Designing a minibinder against a Lachnospiraceae polysaccharide deacetylase

The starting design was a helical minibinder of 87 residues that rested its first two helices against loops of a polysaccharide deacetylase from Lachnospiraceae. All structures and effects on binding described here were computed, not measured.

Target sequence: MNYQKAITFSYDDGIESDRKLVEIFNRYDMKCTFNLNTGIQSRESHFDIEGKEIYRMDQETIGDLYQGHEIAVHGLTHCAPVDLSEEQMDQEYQTDIDNIVRIYGQRPVGMAYAYGAYDEAAVDYLLRHGIRYGRTVEATHGFAVPEKPILLKATCHHDDEQLFELAQKFIDVEPAPGEKLLFYIWGHSYEYYVKDNWDRLEQLCRMFEGQDDIFRGTNRECLEMFGAI

Starting binder: GLDTDAPSYEKAAQAFSLFKKLKEEGHGEAARQLKRAIQEAYVTGNNERQADAFLEVVDDFSDELTDDDIEFLEAIAEELRRGRLQS

Modelled complex:
């Protein structure tokens, strides 16, 4: 199948609410990339949002939860890749890579920048260490496949007011011959948990049922299929 | 631009923009303390401690911050105490 349109999701931090997120994605045959902090993957890592306590999952309880999805780098301890020495980048990013290989049996080629933060030295480091793409936090509100995959901007965050308008526009658009279009959504699963609006995700997924011209893949699968990486 | 009503992930990005500005202006110690404050919530999970850390940046380095920078950092600290900021 030679697809010109693809949908993909990117979710950060390895949160307990990822369990429900994965359940929904699997029910609708959607694929996601999960960006993880392997050095703090435990319930000891928790924080409060609007009176609700948010926990990272304990590593030993994850098992095969993410099977069928992609695992990507988010920094060992969620440290921003900015103003770090080579040694600090080794400790924060190479260790996270190594842990993903050890725990999940695959070498990651993707990452998401903690806080959307980076500098030129960190980008160069990541490229030298086998990372082929990296997501930031800016919204394009468009569907162009980025030319600079190490600094990818998503179409939008899942809470974006334009989400459903963009989804319908993406479904309706007829790509020009050879054109590649990507609908790329990111967020945190705890945002659905806090707002108790999981039906928002299900509504989005239902819009894509029966859209046989749209590929459903992980970030890596979509980017590789389109030749971006 | 400082938008105190922006989503929390945008506020974190704005805080790192301030970090870079402080670095470029030669205010390295203020920048390093700000970076630690931004990251505190993801390590400790203590919103009150993180709020105090942001206010400490203001208290320790006010001469190196504009009025807008101070307003932004104080707004973040207030939101953390109400449990409204995440990145």
């Amino acid at each position: 199948m030679n697809y010109q349109k693809a949908i993909t999701f990117s979710y950060d931090d390895g949160i307990e609410s990822d369990r429900k997120l994965v359940e929904i994605f699997n029910r609708y045959d959607m694929k996601c990339t999960f960006n993880l902090n392997t050095g703090i993957q435990s319930r000891e890592s928790h924080f409060d949002i609007e009176g609700k306590e948010i926990y990272r999952m304990d590593q030993e309880t994850i098992g095969d939860l993410y099977q069928g999805h992609e695992i990507a780098v988010h920094g060992l301890t969620h440290c921003a890749p900015v103003d770090l020495s080579e040694e600090q980048m080794d400790q924060e990013y190479q260790t996270d890579i190594d842990n993903i290989v050890r725990i999940y049996g695959q070498r990651p080629v993707g990452m998401a920048y903690a806080y959307g933060a980076y500098d030129e030295a960190a980008v160069d480091y990541l490229l030298r260490h086998g990372i082929r793409y990296g997501r930031t936090v800016e919204a394009t509100h468009g569907f162009a496949v980025p030319e600079k995959p190490i600094l990818l901007k998503a179409t939008c965050h899942h809470d974006d007011e334009q989400l459903f308008e963009l989804a319908q526009k993406f479904i309706d658009v007829e790509p020009a011959p050879g054109e590649k279009l990507l609908f790329y959504i990111w967020g945190h699963s705890y945002e659905y948990y806090v707002k108790d609006n999981w039906d928002r995700l299900e509504q989005l997924c239902r819009m894509f049922e029966g859209q046989d011209d749209i590929f459903r893949g992980t970030n890596r699968e979509c980017l590789e299929m389109f030749g971006a990486i | 631009g400082l938008d105190t009503d922006a989503p929390s992930y945008e506020k974190a990005a704005q805080a790192f923009s301030l970090f870079k500005k402080l670095k470029e202006e030669g205010h390295g110690e203020a920048a390093r303390q700000l970076k630690r404050a931004i990251q505190e919530a993801y390590v400790t999970g203590n919103n009150e401690r993180q709020a105090d850390a942001f206010l400490e940046v203001v208290d320790d380095f006010s001469d190196e911050l504009t009025d807008d920078d101070i307003e932004f950092l104080e707004a973040i600290a207030e939101e953390l105490r109400r449990g409204r900021l995440q990145s």

On binder helix 1, Tyr9 lay against target His157 and Trp186, Phe16 covered target Ala80, Val82, Tyr115 and Ala117, and Lys23 formed a salt bridge with target Asp83. On helix 2, Lys35 and Gln39 hydrogen-bonded to the target backbone, while Ile38 and Tyr42 met target Tyr115. The binder's tail ran along target Phe47, Ile49 and Glu50.

Trial 1 made the substitutions K35A and Y42S in helix 2. Lys35 had bonded to the backbone of target Val82, and Tyr42 had touched target His78 and Tyr115. The predicted interface was far less stable. The binder shifted, Ala35 scarcely reached the target, and Phe16 lost part of its patch, although Ser42 hydrogen-bonded to target Tyr115. Either shortened side chain may have removed an anchor.

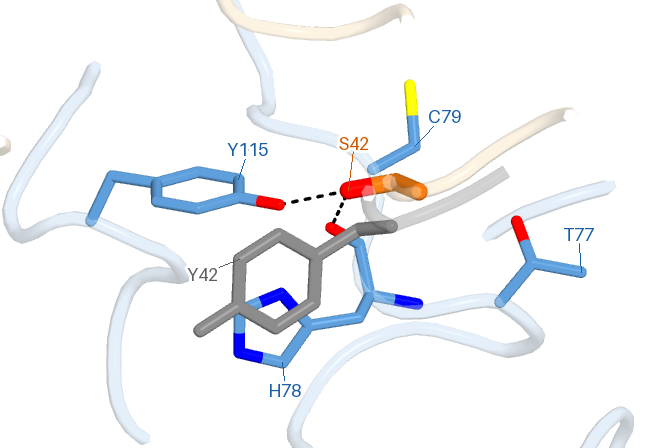
Y42S near target His78, Cys79 and Tyr115, with the old binder overlaid on the new pose, the old side chain gray, the new one orange and target residues blue. Throughout, dashed lines are the polar contacts of just the one model drawn; a bond that most other predictions lack is treated as absent in the text.

Trial 2 combined Y9A, F19I and K23R in helix 1 with Q86F in the tail. Tyr9 had touched target His157 and Trp186, Phe19 and Lys23 had met target Asp83, and Gln86 had lain on target Phe47 and Ile49. Computed affinity moved downward. Arg23 kept the salt bridge, but Ala9 traded target His157 for Val137, Ile19 made little contact and Phe86 none that lasted. Reduced packing probably contributed.

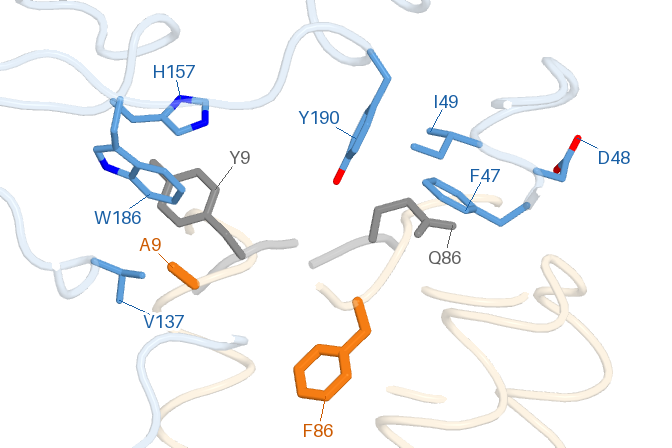
Y9A and Q86F with target Phe47, Ile49, Val137, His157 and Trp186.

Trial 3 introduced S17T, E24D, Q50N and Q86H. Only Gln86 had held steady contacts, with target Phe47 and Ile49. The binder was predicted to be a tighter partner and became the working design. His86 kept those contacts, while binder Val43 and Thr44 gained hydrogen bonds to target Glu44, Ser45 and His46. The other three substitutions, in helices 1 and 3, stayed out of contact, and no single change could be credited.

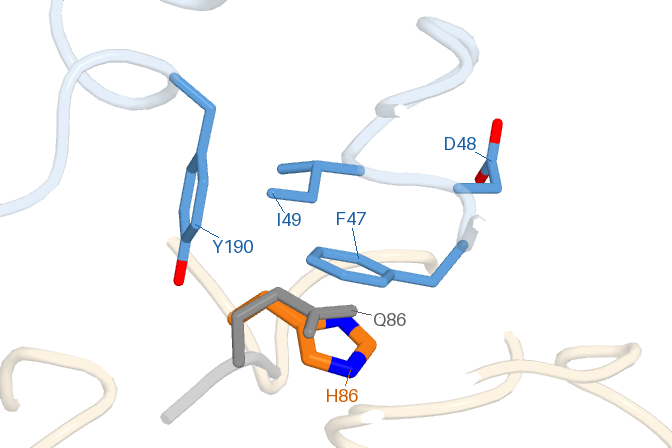
Q86H beside target Phe47, Asp48, Ile49 and Tyr190.

Trial 4 placed T4I and N46D at loop positions without steady target contact. The modelled interface was about as stable as before, and the pair was not kept. Neither new residue engaged the target. Binder Thr44 and Asn47 lost hydrogen bonds, which suggested that those bonds mattered little.

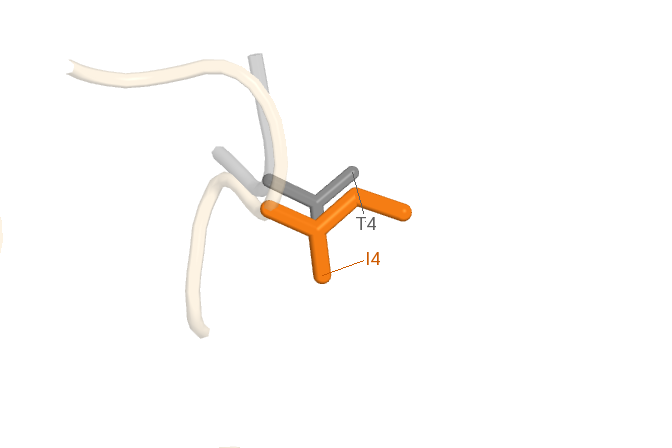
T4I, with no target residue close enough to draw.

Trial 5 paired I38L with S87R. Ile38 had leaned on target Tyr115, and the terminal Ser87 had grazed target Ile49. Predicted affinity hardly moved, so the working design stood. Leu38 lost contact, whereas Arg87 met target Phe47 and bonded through its backbone to target Tyr190. Loss and gain may have cancelled.

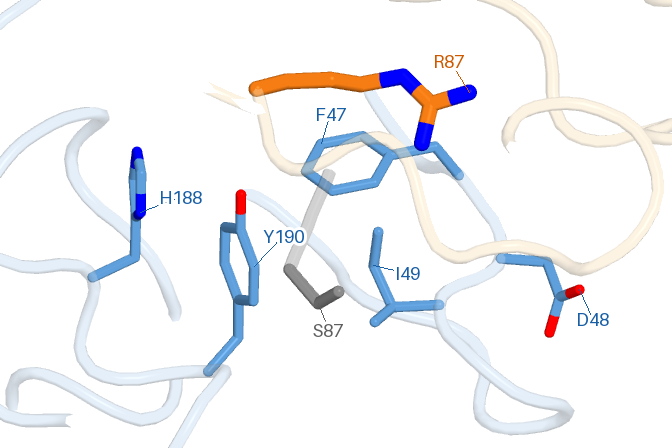
S87R near target Phe47, Ile49 and Tyr190, with the old binder overlaid on the new pose.

Trial 6 made A12L, F16R, V43A and R82F. Phe16 had covered its patch around target Tyr115, and Val43, in helix 2, had touched target Ile40, Ser45 and His78. Ala12 and Arg82 had only brushed target Tyr115 and Glu50, respectively. The binder was predicted to be a far looser partner. It could not be placed reliably, leaving no contacts to interpret. Forcing a charge onto the largely nonpolar patch under Phe16 was one plausible cause.

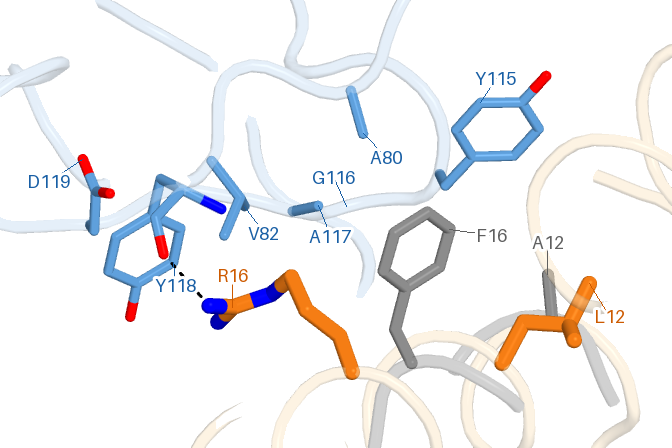
F16R and A12L with target Ala80, Val82, Tyr115 and Ala117.

Trial 7 combined Y9P, Y42K, V43A and H86K. The old residues had touched, in order, target His157 and Trp186; Tyr115; Ile40, Ser45 and His78; and Phe47 and Ile49. The computed interface was less stable. Lys42 formed a salt bridge with target Asp13, and both lysines bonded to target Tyr190, but Pro9 lost target His157 and Ala43 made little contact. Lost packing, or proline's poor fit in a helix, may have outweighed the new bonds.

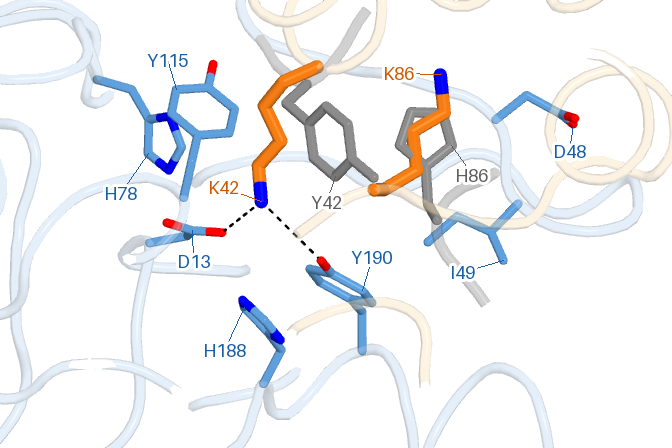
Y42K and H86K with target Asp13, Ile49, His78, Tyr115 and Tyr190.

Trial 8 joined Y9H to K35S. Tyr9 had rested on target His157 and Trp186, and Lys35 had bonded to the backbone of target Ala80 and Val82. Predicted affinity moved sharply downward. His9 kept both ring partners, whereas Ser35 lost its hold on the target. Lysine's long arm can carry an amino group to backbone carbonyls beyond serine's reach, making K35S the likelier cause.

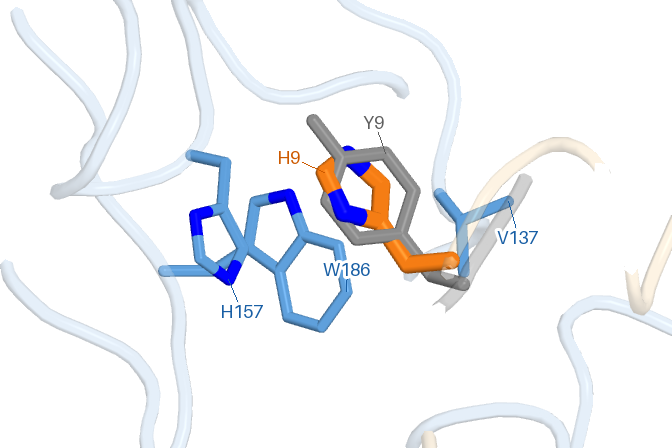
Y9H beside target Val137, His157 and Trp186.

Trial 9 made F16Q and Y42F. Both old rings had touched target Tyr115, with Phe16 also covering target Ala80, Val82 and Ala117. The target was expected to find this binder a much looser partner. Gln16 lost target Ala80 and Val82, and binder Gln39 lost its bond to the target backbone, while Phe42 stayed on target Tyr115. A polar amide probably replaced the Phe16 ring poorly, though a cost from removing the Tyr42 hydroxyl could not be excluded.

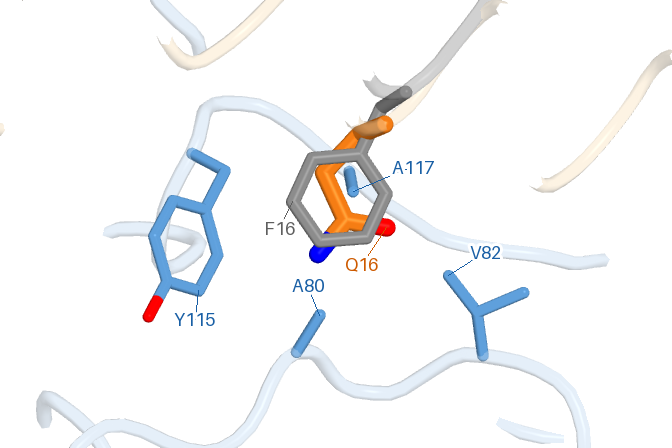
F16Q with target Ala80, Val82, Tyr115 and Ala117.

Trial 10 introduced K35S, V43N, T44K and S87Y. Lys35 and Thr44 had bonded to the target backbone, Val43 had lain against target Ile40 and His78, and Ser87 had grazed target Ile49. The predicted interface was less stable. Ser35 again fell out of contact, and Asn43 and Lys44 touched only lightly. Tyr87 reached target Tyr115 and binder Tyr42 bonded to target Asp13, perhaps softening the loss of Lys35.

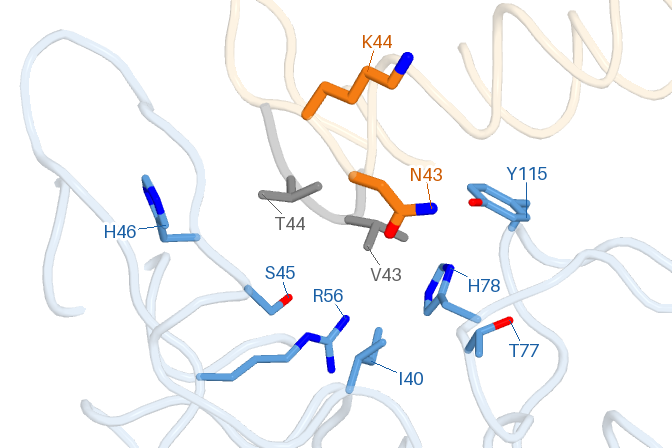
V43N and T44K near target Ile40, Ser45, His46 and His78.

Trial 11 paired Y9H with S87L. Tyr9 had contacted target His157 and Trp186, while Ser87 had only skimmed target Ile49. Computed affinity moved upward, and both substitutions entered the working design. His9 preserved its contacts, and Leu87 brushed target Tyr115. Binder Tyr42 gained hydrogen bonds to target Asp13 and Asn37, while the bonds acquired in trial 3 disappeared. The benefit may have been indirect, through better seating of Tyr42.

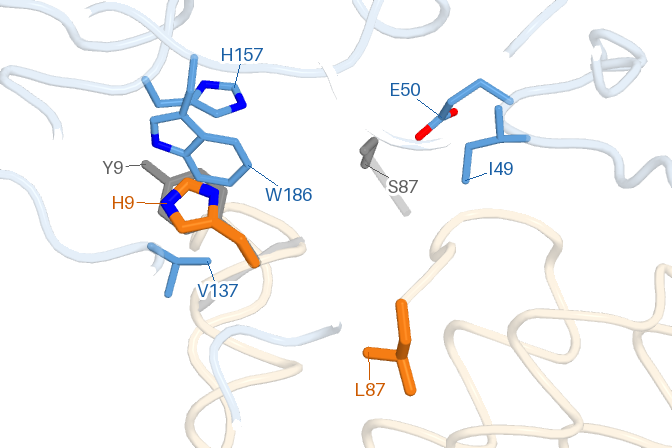
Y9H and S87L with target Ile49, Glu50, His157 and Trp186.

Trial 12 combined T4I with the reversion H9Y. Thr4 had lacked steady contact, and His9 had rested on target His157 and Trp186. The binder was predicted to be an essentially unchanged partner, and neither substitution was kept. Ile4 stayed clear and Tyr9 met the same residues. Either ring apparently served at position 9, which pointed to S87L for the gain in trial 11 and K35S for the loss in trial 8.

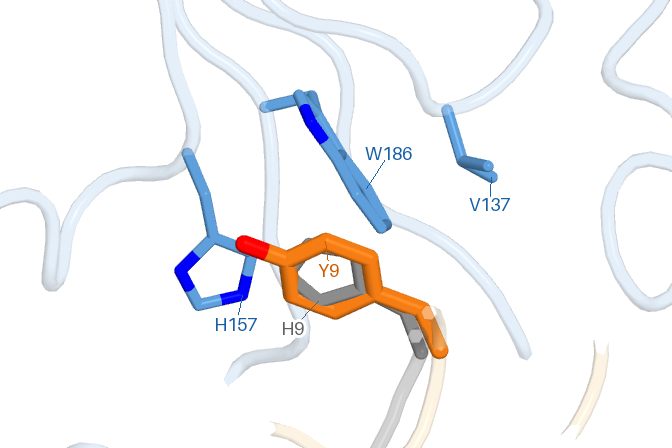
H9Y beside target Val137, His157 and Trp186.

Trial 13 made F19H, Q39E, V43A and H86K. The old residues had engaged, in order, target Val82 and Asp83; Cys79, Ala80 and Tyr115; Arg56; and Phe47 and Tyr190. The modelled interface was about as stable as before, and the working design stood. Glu39, similar in shape to glutamine, reproduced its contacts. His19 and Ala43 touched only lightly, and Lys86 kept target Phe47 but approached the like-charged target Arg56. Added packing by binder Lys35 may have compensated.

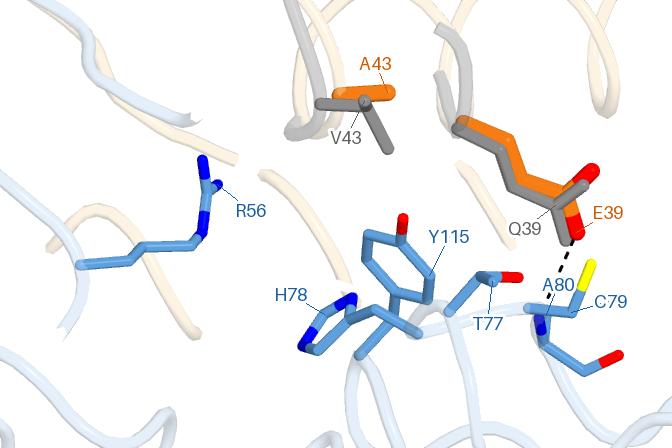
Q39E and V43A with target Arg56, Cys79, Ala80 and Tyr115.

Trial 14 introduced F16Y, K20R, K35R and I38Y. Phe16 and Ile38 had shared target Tyr115, Lys20 had grazed target Tyr118, and Lys35 had bonded to target Ala80 and Val82. Predicted affinity fell steeply. Arg20 bonded to the backbone of target Tyr118 and Tyr38 retained target Tyr115, but Tyr16 lost target Val82, and Arg35 exchanged its bonds to the backbone for a salt bridge with target Asp83. The larger side chains possibly fitted this loop poorly, despite their similar chemistry at positions 16 and 35.

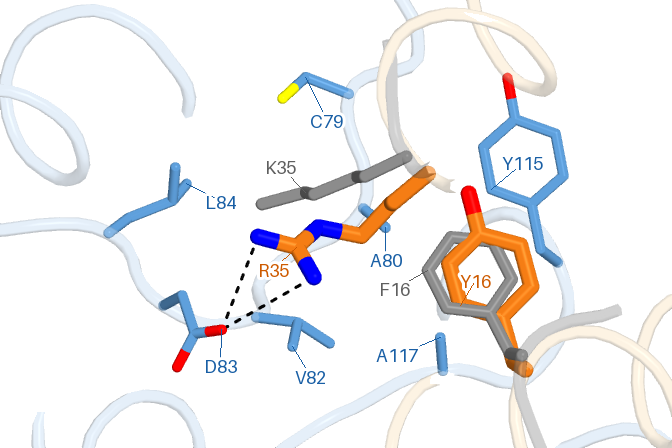
F16Y and K35R with target Ala80, Val82, Asp83 and Tyr115.

Trial 15 placed Q33R in helix 2 and D59E in helix 3, where neither old residue had steadily touched the target. The binder was predicted to remain much the same partner, and the pair was not kept. The new residues also stayed out of contact, the likely reason.

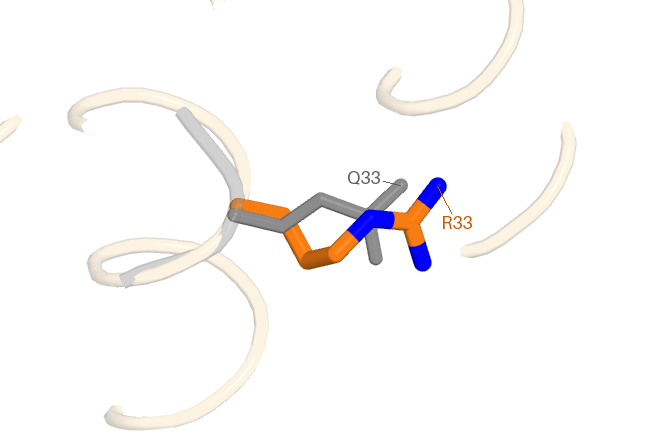
Q33R, with no target residue close enough to draw.

The best design overall came from trial 11 and carried Y9H, S17T, E24D, Q50N, Q86H and S87L. Its predicted binding was far stronger than that of the starting design.

Final binder: GLDTDAPSHEKAAQAFTLFKKLKDEGHGEAARQLKRAIQEAYVTGNNERNADAFLEVVDDFSDELTDDDIEFLEAIAEELRRGRLHL

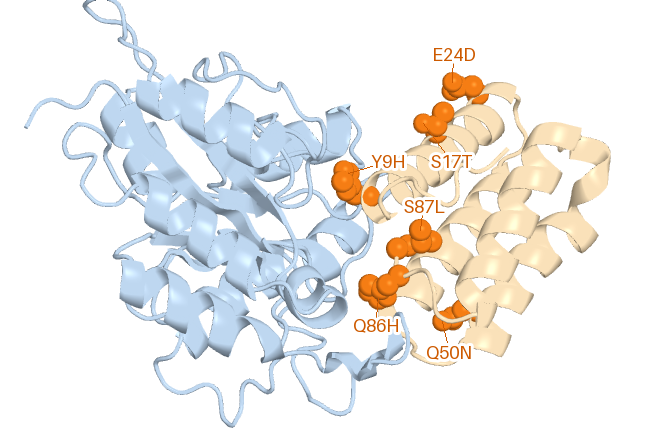
The final complex, with the target pale blue, the binder pale orange and side chains that differ from the start as orange spheres.

For this target, the predictions favored a binder with Phe16 on the patch formed by target Ala80, Val82, Tyr115 and Ala117, Lys35 reaching the backbone of target Ala80 and Val82, and Tyr42 lying against target His78 and Tyr115 while bonding to target Asp13 and Asn37. Every trial that replaced one of these three fared worse, although none was replaced alone. Around them, the predictions accepted histidine or tyrosine at binder position 9 and glutamine or glutamate at 39, and favored a tail ending in His86 and Leu87. They argued against polar or charged replacements at 16, short side chains or arginine at 35, and giving up the ring at 9 or the tyrosine at 42, even where a new salt bridge formed in exchange.